# Substitutions in an antibody Fv against HPr

The target was the phosphocarrier protein HPr from an Actinomycetota bacterium: MIRKEVTIRVAEGLHARPAAEFVRLCAESGVEVLVRKSDGKSASGSSILGVLTLGLRKGDVVVIEAPDSAEALVDALVSLIG

Starting Fv (each chain numbered sequentially, with H: and L: marking heavy and light residues and target residues unprefixed): VH: EVQLQESGPSLVKPSQTLSLTCSVTGDSITLGYWSWIRKFPGNKLEYMGYILIFDSTYYHPSLKSRISITRDTSKNQYYLQLNSVTTEDTATYYCARGMPQYWGQGTSVTVSS VL: DIVLTQSPATLSVTPGDSVSLSCRASQSVRKYLHWYQQKSHESPRLLIKYASTSMSGIPSRFSGSGSGTDFTLSINSVETEDFGMYFCQQDESSPQTFGGGTKLEIK

Predicted complex (target, then binder):
Amino acid sequence: MIRKEVTIRVAEGLHARPAAEFVRLCAESGVEVLVRKSDGKSASGSSILGVLTLGLRKGDVVVIEAPDSAEALVDALVSLIG
Amino acid sequence: EVQLQESGPSLVKPSQTLSLTCSVTGDSITLGYWSWIRKFPGNKLEYMGYILIFDSTYYHPSLKSRISITRDTSKNQYYLQLNSVTTEDTATYYCARGMPQYWGQGTSVTVSS
Amino acid sequence: DIVLTQSPATLSVTPGDSVSLSCRASQSVRKYLHWYQQKSHESPRLLIKYASTSMSGIPSRFSGSGSGTDFTLSINSVETEDFGMYFCQQDESSPQTFGGGTKLEIK
Repeated sequence: MIRKEVTIRVAEGLHARPAAEFVRLCAESGVEVLVRKSDGKSASGSSILGVLTLGLRKGDVVVIEAPDSAEALVDALVSLIG
Repeated sequence: EVQLQESGPSLVKPSQTLSLTCSVTGDSITLGYWSWIRKFPGNKLEYMGYILIFDSTYYHPSLKSRISITRDTSKNQYYLQLNSVTTEDTATYYCARGMPQYWGQGTSVTVSS
Repeated sequence: DIVLTQSPATLSVTPGDSVSLSCRASQSVRKYLHWYQQKSHESPRLLIKYASTSMSGIPSRFSGSGSGTDFTLSINSVETEDFGMYFCQQDESSPQTFGGGTKLEIK
């Protein structure tokens, strides 16, 4: 299991275009990616509704969790939002 | 619908570089998983690697020293380069999207002198 | 590398039979096990993801089960269009690996 912490730096937060791009990468990956807020709430990275419901804004810190095989994906996701 | 089509030589000599192109229609390659998979004689499949947004790449460890996967988003194409091939690289090569979910037709490559 | 062992290597059946194809992993892959079908002269087709989740458009006679190291693809009442190769794949651990396949053929 790989876990990487990222501070969201995109102006939109994890909404609109960044959220759609994030969800598509996760949905195509063959693994489940989990997005976890500091308050313990989480959503599947493949669920646009789940991701949007987290309400993540610029400056929020999240942990992206995925199987060890998904390191390149997690690095791309961190770069997409951080 | 998304379609992937491999192209390149069907015969490559040992020690040369195998270069293949995947042409994608029906969606942009800017986002998504864009992979290369090969099937050896005897039905053995090998996941060679993939490229993502920001040119993030993954390569199979046994190939890492001689494989390169690149893309050209303006042409909606991505590429496989495999250096220093041997007869053991003879296989059908597939480009694929996703885990993979969408596969190209495959292209047969023989490495022989 | 995680080795996936598929058995049997060949399964000869009559249309209408129900069959189970086995995939065993050398170490736990949790649920990150996927099943593909490849018919003669065709590209592989994803049937089942995450051990048991059927892809859209896959006939209901296909189902997957298992977790950890032992996985099964079940085909209830095989149809003539089902003959071909079946592969399992894991992507829990790098490198991603495939099983050696099971050939489903007409008896």

Every structure described here, and every gain, loss or neutral effect, was computed rather than measured.

## Candidate 1

By the model's reckoning, changing H:Leu52 to Ile in CDR-H2 and H:Gly98 to Ser in CDR-H3 gave a weaker binder than the starting sequence. The leucine had packed against helical Leu73 and Ala76, while the glycine had grazed Glu28. The candidate could not be placed reliably, so neither substitution could be singled out. The starting Fv remained the parent sequence.

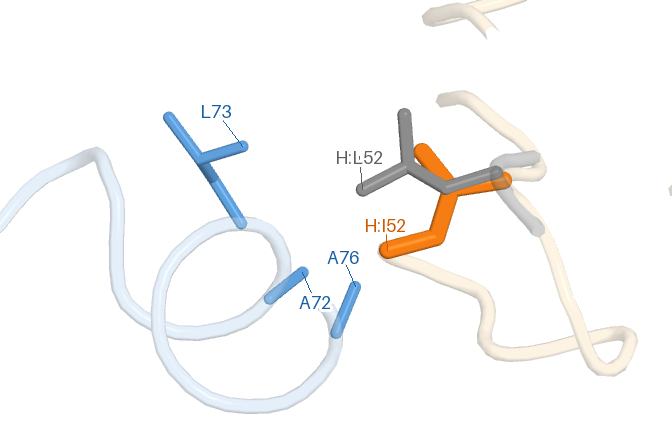
H:Leu52 to Ile overlaid on the parent's pose, with the old side chain gray, the new one orange, and target Ala72, Leu73 and Ala76 blue. Only one of the repeated predictions is pictured each time, with dashes for its possible hydrogen bonds; some don't hold up in repeat predictions, and the text doesn't count them.

## Candidate 2

The predicted outcome of H:Ile53 to Leu in CDR-H2 with L:Tyr50 to His in CDR-L2 was a loss of binding. H:Ile53 had only skimmed the target, but L:Tyr50 had lain along the Gly30–Glu32 loop and hydrogen-bonded to Val31's backbone. The shorter histidine may not have reached as far, although no dependable structure emerged to check this. Neither substitution was kept.

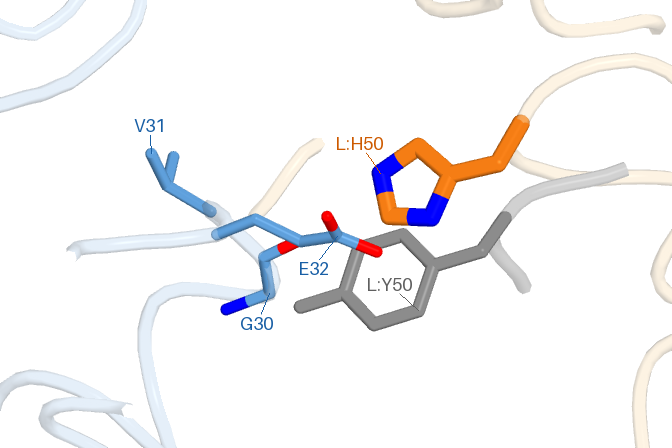
L:Tyr50 to His beside Gly30, Val31 and Glu32.

## Candidate 3

In our computational screen, H:Tyr33 to Phe in CDR-H1 with L:Arg30 to Ser in CDR-L1 was predicted to strengthen binding. Phenylalanine preserved the packing against Glu28, Ser29 and Leu73, and its backbone gained a hydrogen bond to Glu28. The serine gave up the arginine's faint contact with Met1 and Pro67, while L:Glu92 gained a backbone hydrogen bond to Ser69.

Shedding a hydroxyl may have suited the nonpolar Leu73, but the two effects were not separated. Both substitutions entered the parent sequence.

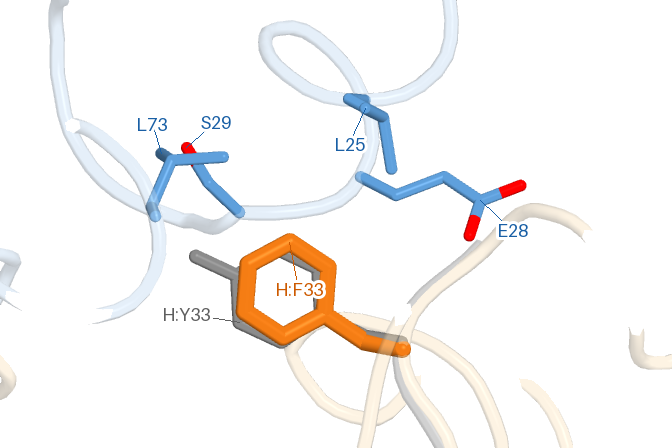
H:Tyr33 to Phe among Leu25, Glu28, Ser29 and Leu73.

## Candidate 4

Modelled binding for H:Leu52 to Phe alone was far weaker than for the parent sequence. In that parent, leucine sat lightly against Ala72 and Ala76. A rigid ring may have been too bulky beside this helix, though the candidate's pose was uncertain. Leucine stayed.

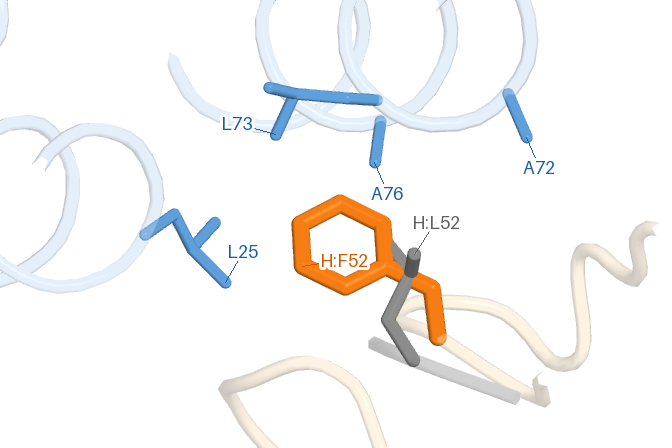
H:Leu52 to Phe overlaid on the parent's pose, with Leu25, Ala72, Leu73 and Ala76.

## Candidate 5

For H:Leu52 to Phe with L:Ser30 to Tyr, the computed call was that binding fell sharply. The serine had had no lasting target contact to lose, and the new complex could not be modelled with confidence. The result resembled that of phenylalanine alone, with no sign of rescue by tyrosine, and both were dropped.

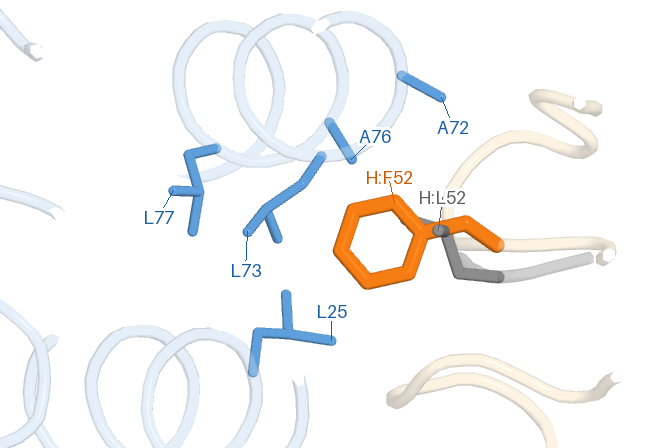
H:Leu52 to Phe superimposed on the parent's pose, near Leu25, Ala72, Leu73, Ala76 and Leu77.

## Candidate 6

The model judged H:Leu52 to Phe with L:Asp91 to Ser, in CDR-L3, a weaker binder than the parent sequence. The serine added a hydrogen bond to Gly30's backbone, and the ring packed against Leu73 and Ala76. However, H:Tyr50 lost its packing with Ala72, H:Phe54 its packing with Leu80, and H:Phe33 its bond to Glu28. The ring may have found room at its neighbours' expense. The pair was set aside.

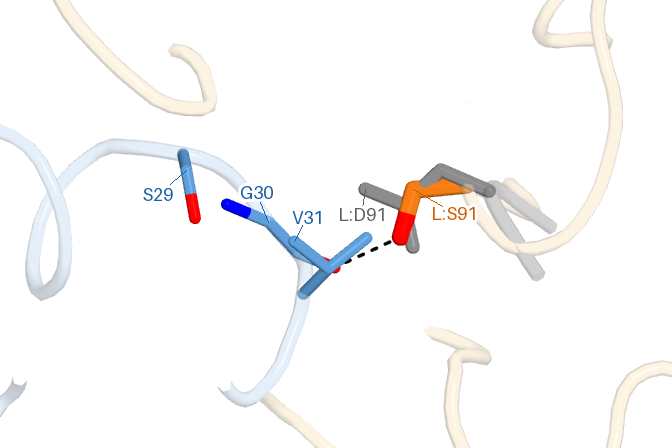
L:Asp91 to Ser beside Ser29, Gly30 and Val31.

## Candidate 7

The expected outcome of H:Leu31 to Phe in CDR-H1 with L:Tyr32 to Trp in CDR-L1 was a large loss of binding. Both originals had been well seated, the leucine against Glu21, Arg24 and Leu25, and the tyrosine against Val31, Glu32 and Pro67. Enlarging either could have disturbed the fit, but no reliable pose was available to show this. The parent stood.

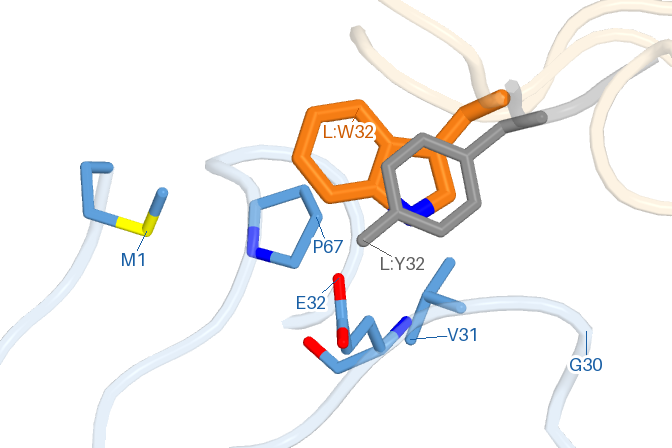
L:Tyr32 to Trp with Met1, Gly30, Val31, Glu32 and Pro67.

## Candidate 8

On its own, H:Ile53 to Leu was predicted to leave binding about unchanged. Leucine brushed Ala76 and Leu80 much as its isomer had, although the touch on Leu25 and H:Leu31's backbone bond to Arg24 disappeared. It was not kept, but its neutrality pointed to L:Tyr50 to His as the likelier liability in candidate 2.

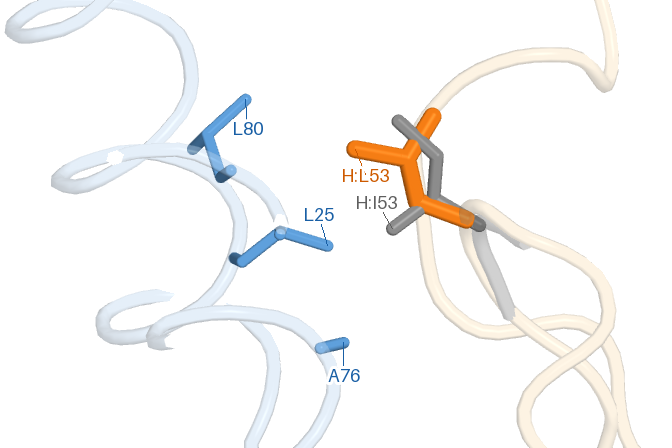
H:Ile53 to Leu near Leu25, Ala76 and Leu80.

## Candidate 9

With H:Leu31 to Tyr and H:Gly32 to Arg, computed binding strength seemed far lower than for the parent sequence. These CDR-H1 neighbours had faced the helix bearing Arg24, with the glycine just reaching Leu25 and Glu28. Added bulk or a positive charge near Arg24 might have been responsible, but the new geometry was unresolved. Both were discarded.

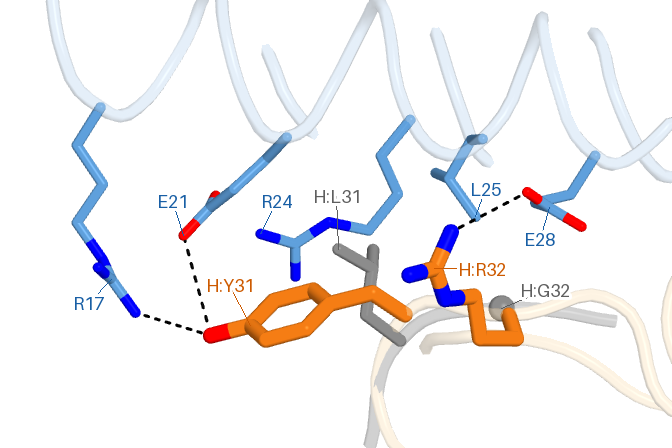
H:Leu31 to Tyr and H:Gly32 to Arg with Arg17, Glu21, Arg24, Leu25 and Glu28.

## Candidate 10

The prediction for H:Leu31 to Thr with H:Tyr58 to Phe, in CDR-H2, was that binding went down. H:Tyr58 had only grazed Ala72, whereas H:Leu31 had covered Glu21, Arg24 and Leu25. A short, polar threonine might have covered that patch poorly, though the paired change and an uncertain pose left the cause open. Neither was retained.

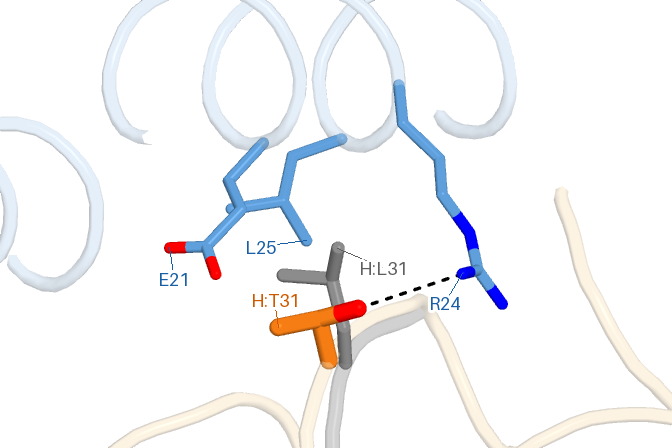
H:Leu31 to Thr beside Glu21, Arg24 and Leu25.

## Candidate 11

By the model's estimate, L:Asp91 to Ser alone made a far stronger binder than the parent sequence. Aspartate had packed against Gly30. Serine instead hydrogen-bonded to that residue's backbone, while keeping the backbone bond to Ser69.

A carboxylate is costly to bury and cannot donate a hydrogen bond, so removing the charge beside this loop plausibly helped. The substitution joined the parent sequence. In candidate 6, H:Phe52 had apparently masked its benefit.

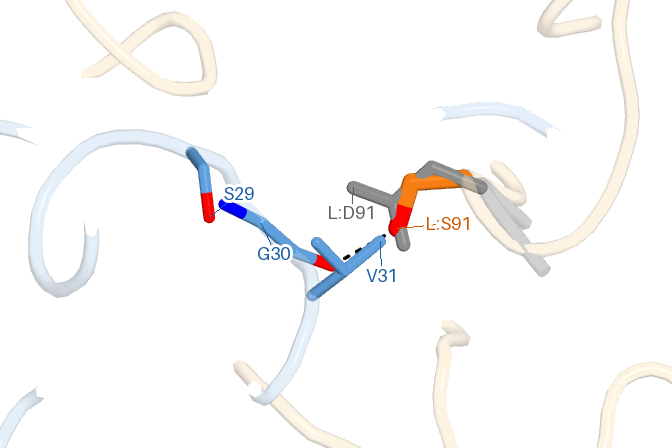
L:Asp91 to Ser with Ser29, Gly30 and Val31.

## Candidate 12

The modelled outcome of H:Gly32 to Ile was no real change in binding. Isoleucine turned glycine's marginal contacts into packing against Arg24, Leu25 and Glu28, but neighbouring H:Phe33 stopped packing against Glu28. The gain and loss may have cancelled out, and glycine stayed.

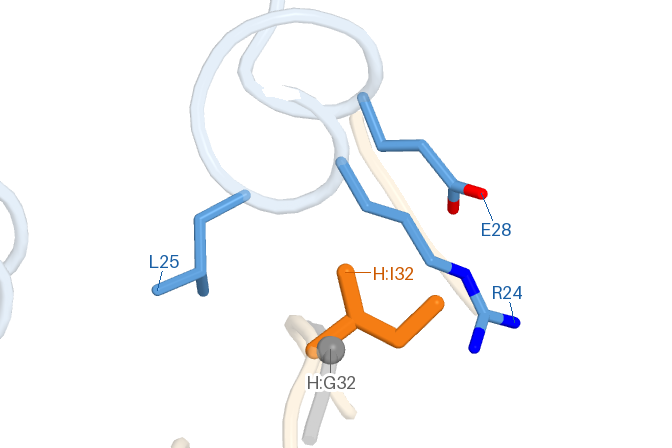
H:Gly32 to Ile beside Arg24, Leu25 and Glu28.

## Candidate 13

In the screen, H:Leu52 to Phe with L:Thr53 to Gln, in CDR-L2, was predicted to weaken binding greatly. The parent's leucine by then packed against Ala72 and Leu73. Phenylalanine added Ala76, but H:Tyr50 again lost Ala72, while neither L:Thr53 nor L:Gln53 steadily touched the target. Given candidate 4, the ring was the likelier cause, and the pair was rejected.

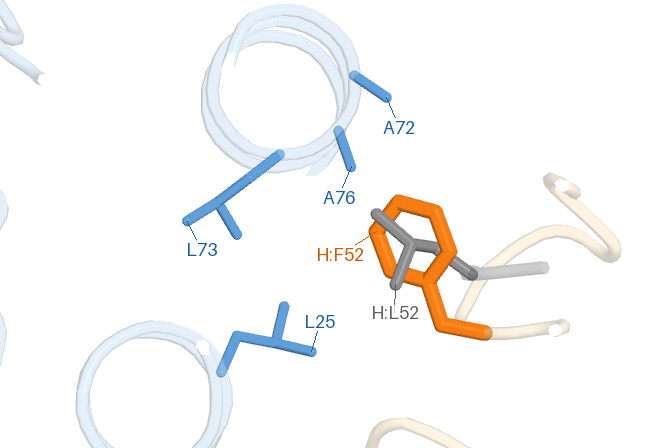
H:Leu52 to Phe among Leu25, Ala72, Leu73 and Ala76.

## Candidate 14

Predicted binding for H:Leu52 to Phe with H:Ile53 to Leu lay far below that of the parent sequence. The ring again reached Ala76, H:Leu53 packed against Ala76 and Leu80, and H:Met99 gained packing with Glu28. Only H:Tyr50's contact with Ala72 was lost, so the contacts did not readily explain so large a drop. The parent was unchanged.

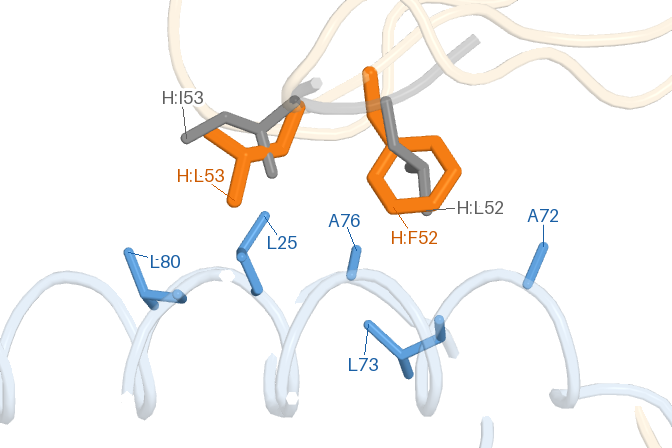
H:Leu52 to Phe and H:Ile53 to Leu with Leu25, Ala72, Leu73, Ala76 and Leu80.

## Candidate 15

For H:Ser56 to Thr in CDR-H2 with L:Thr53 to Gln, the model's call was that binding went up. H:Thr56 exchanged serine's hydrogen bond to Ala72's backbone for packing against that residue, where its extra methyl group may have suited the small nonpolar side chain. L:Gln53 made no persistent contact, and L:Lys31 lost its packing against Glu32 but kept the salt bridge.

Threonine offered the more direct explanation, but neither substitution was tested alone. Both passed into the parent sequence.

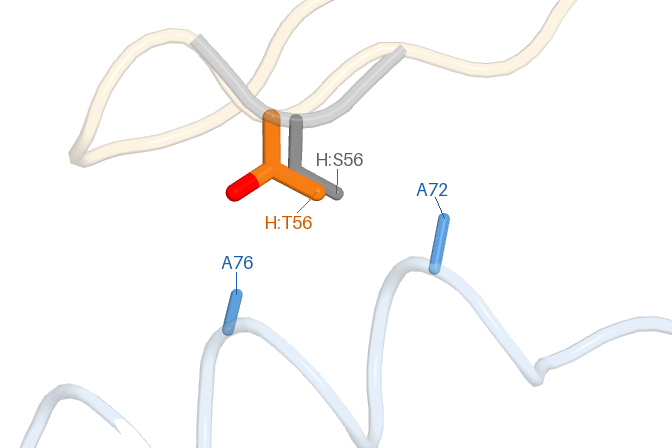
H:Ser56 to Thr beside Ala72 and Ala76.

## Candidate 16

The model rated the L:Ser30 to Tyr candidate a weaker binder than the parent sequence. Neither residue held a steady contact with the target, but nearby L:Tyr32 lost a hydrogen bond to Glu32's backbone. The larger side chain may have acted indirectly by shifting CDR-L1. Serine was retained.

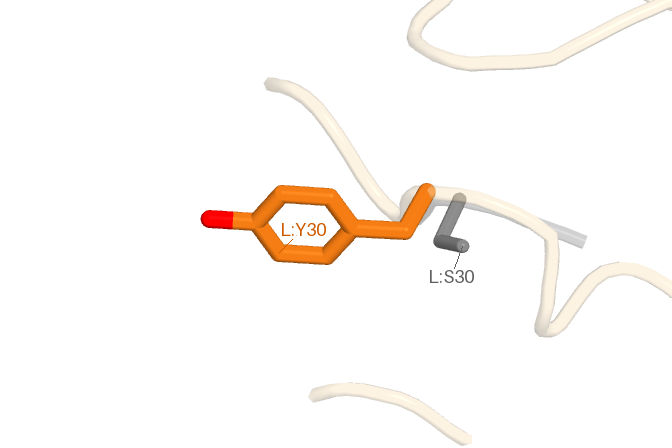
L:Ser30 to Tyr, with no target residue near enough to draw.

## Candidate 17

The computed outcome of H:Gly98 to His was a large loss of binding. Histidine packed against and hydrogen-bonded to Glu28, which glycine had scarcely reached, so the contacts did not account for the result. CDR-H3 may have depended on glycine's small size or backbone freedom, which would also fit candidate 1. Glycine remained.

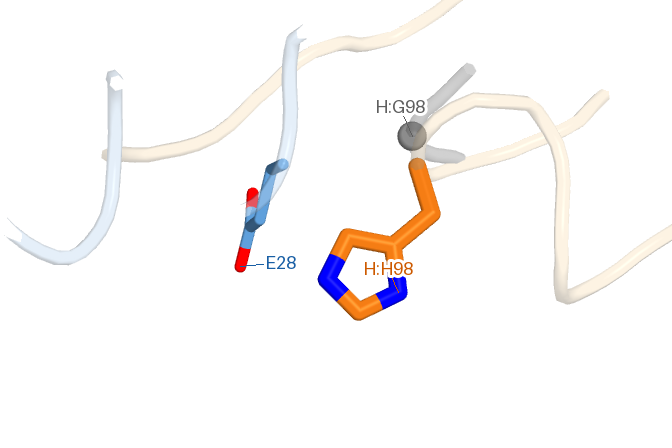
H:Gly98 to His beside Glu28.

## Candidate 18

Together, H:Leu31 to Arg and L:Ser91 to Leu were predicted to leave binding essentially unchanged. The arginine still packed against Glu21, but gave up leucine's other contacts and brought a like charge near Arg24. L:Leu91 replaced the hydrogen bond to Gly30 with packing and kept the backbone bond to Ser69.

Elsewhere, H:Leu52 gained packing with Leu73 and Ala76, as did H:Ile53 with Leu25, while H:Phe33 lost Leu73. Opposing effects may have balanced, and neither substitution was adopted.

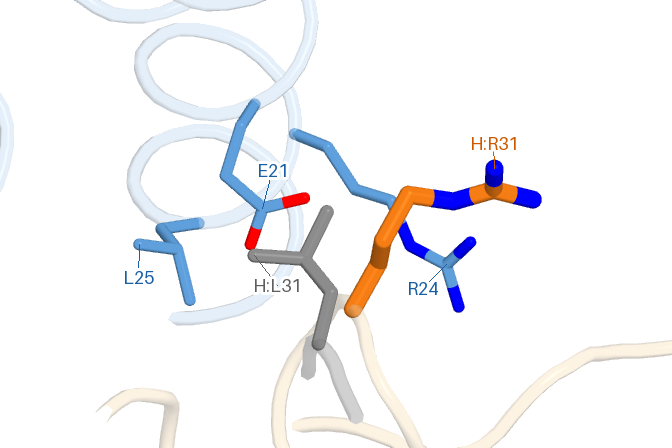
H:Leu31 to Arg with Glu21, Arg24 and Leu25.

## The final design

Candidate 15 was the best overall and was predicted to bind far more strongly than the starting Fv. It carried H:Tyr33 to Phe, H:Ser56 to Thr, L:Arg30 to Ser, L:Thr53 to Gln and L:Asp91 to Ser, and its interface was modelled with confidence.

Final sequence: VH: EVQLQESGPSLVKPSQTLSLTCSVTGDSITLGFWSWIRKFPGNKLEYMGYILIFDTTYYHPSLKSRISITRDTSKNQYYLQLNSVTTEDTATYYCARGMPQYWGQGTSVTVSS VL: DIVLTQSPATLSVTPGDSVSLSCRASQSVSKYLHWYQQKSHESPRLLIKYASQSMSGIPSRFSGSGSGTDFTLSINSVETEDFGMYFCQQSESSPQTFGGGTKLEIK

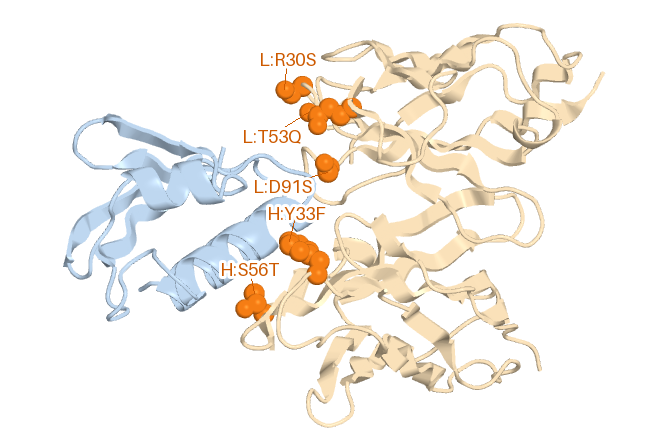
The final complex, with the target pale blue, the binder pale orange and side chains that differ from the start as orange spheres.

## What the predictions favored

Against the target's helices, the predictions favored closely fitted nonpolar groups: H:Leu31 on Glu21, Arg24 and Leu25; H:Phe33 on Glu28, Ser29 and Leu73; H:Tyr50 and H:Thr56 on Ala72; and H:Phe54 on Ser79 and Leu80. Complementary charges, which were never varied, joined H:Asp27 to Arg24, H:Arg97 to Glu28 and L:Lys31 to Glu32.

Along the target's loops, they favored packing combined with hydrogen bonds to the backbone, as supplied by L:Tyr32 and L:Tyr50. The clearest single gain came from the small, uncharged L:Ser91 beside Gly30. Leucine was tolerated there in one pairing, suggesting that losing the aspartate mattered more than serine's particular bond.

The predictions argued against phenylalanine in place of H:Leu52, histidine in place of H:Gly98 and tyrosine in place of L:Ser30. Evidence against replacing H:Leu31 with an aromatic residue, or altering L:Tyr32 or L:Tyr50, came only from paired substitutions. Larger side chains repeatedly added contacts without improving predicted binding, so each new contact had to be weighed against what its neighbours lost.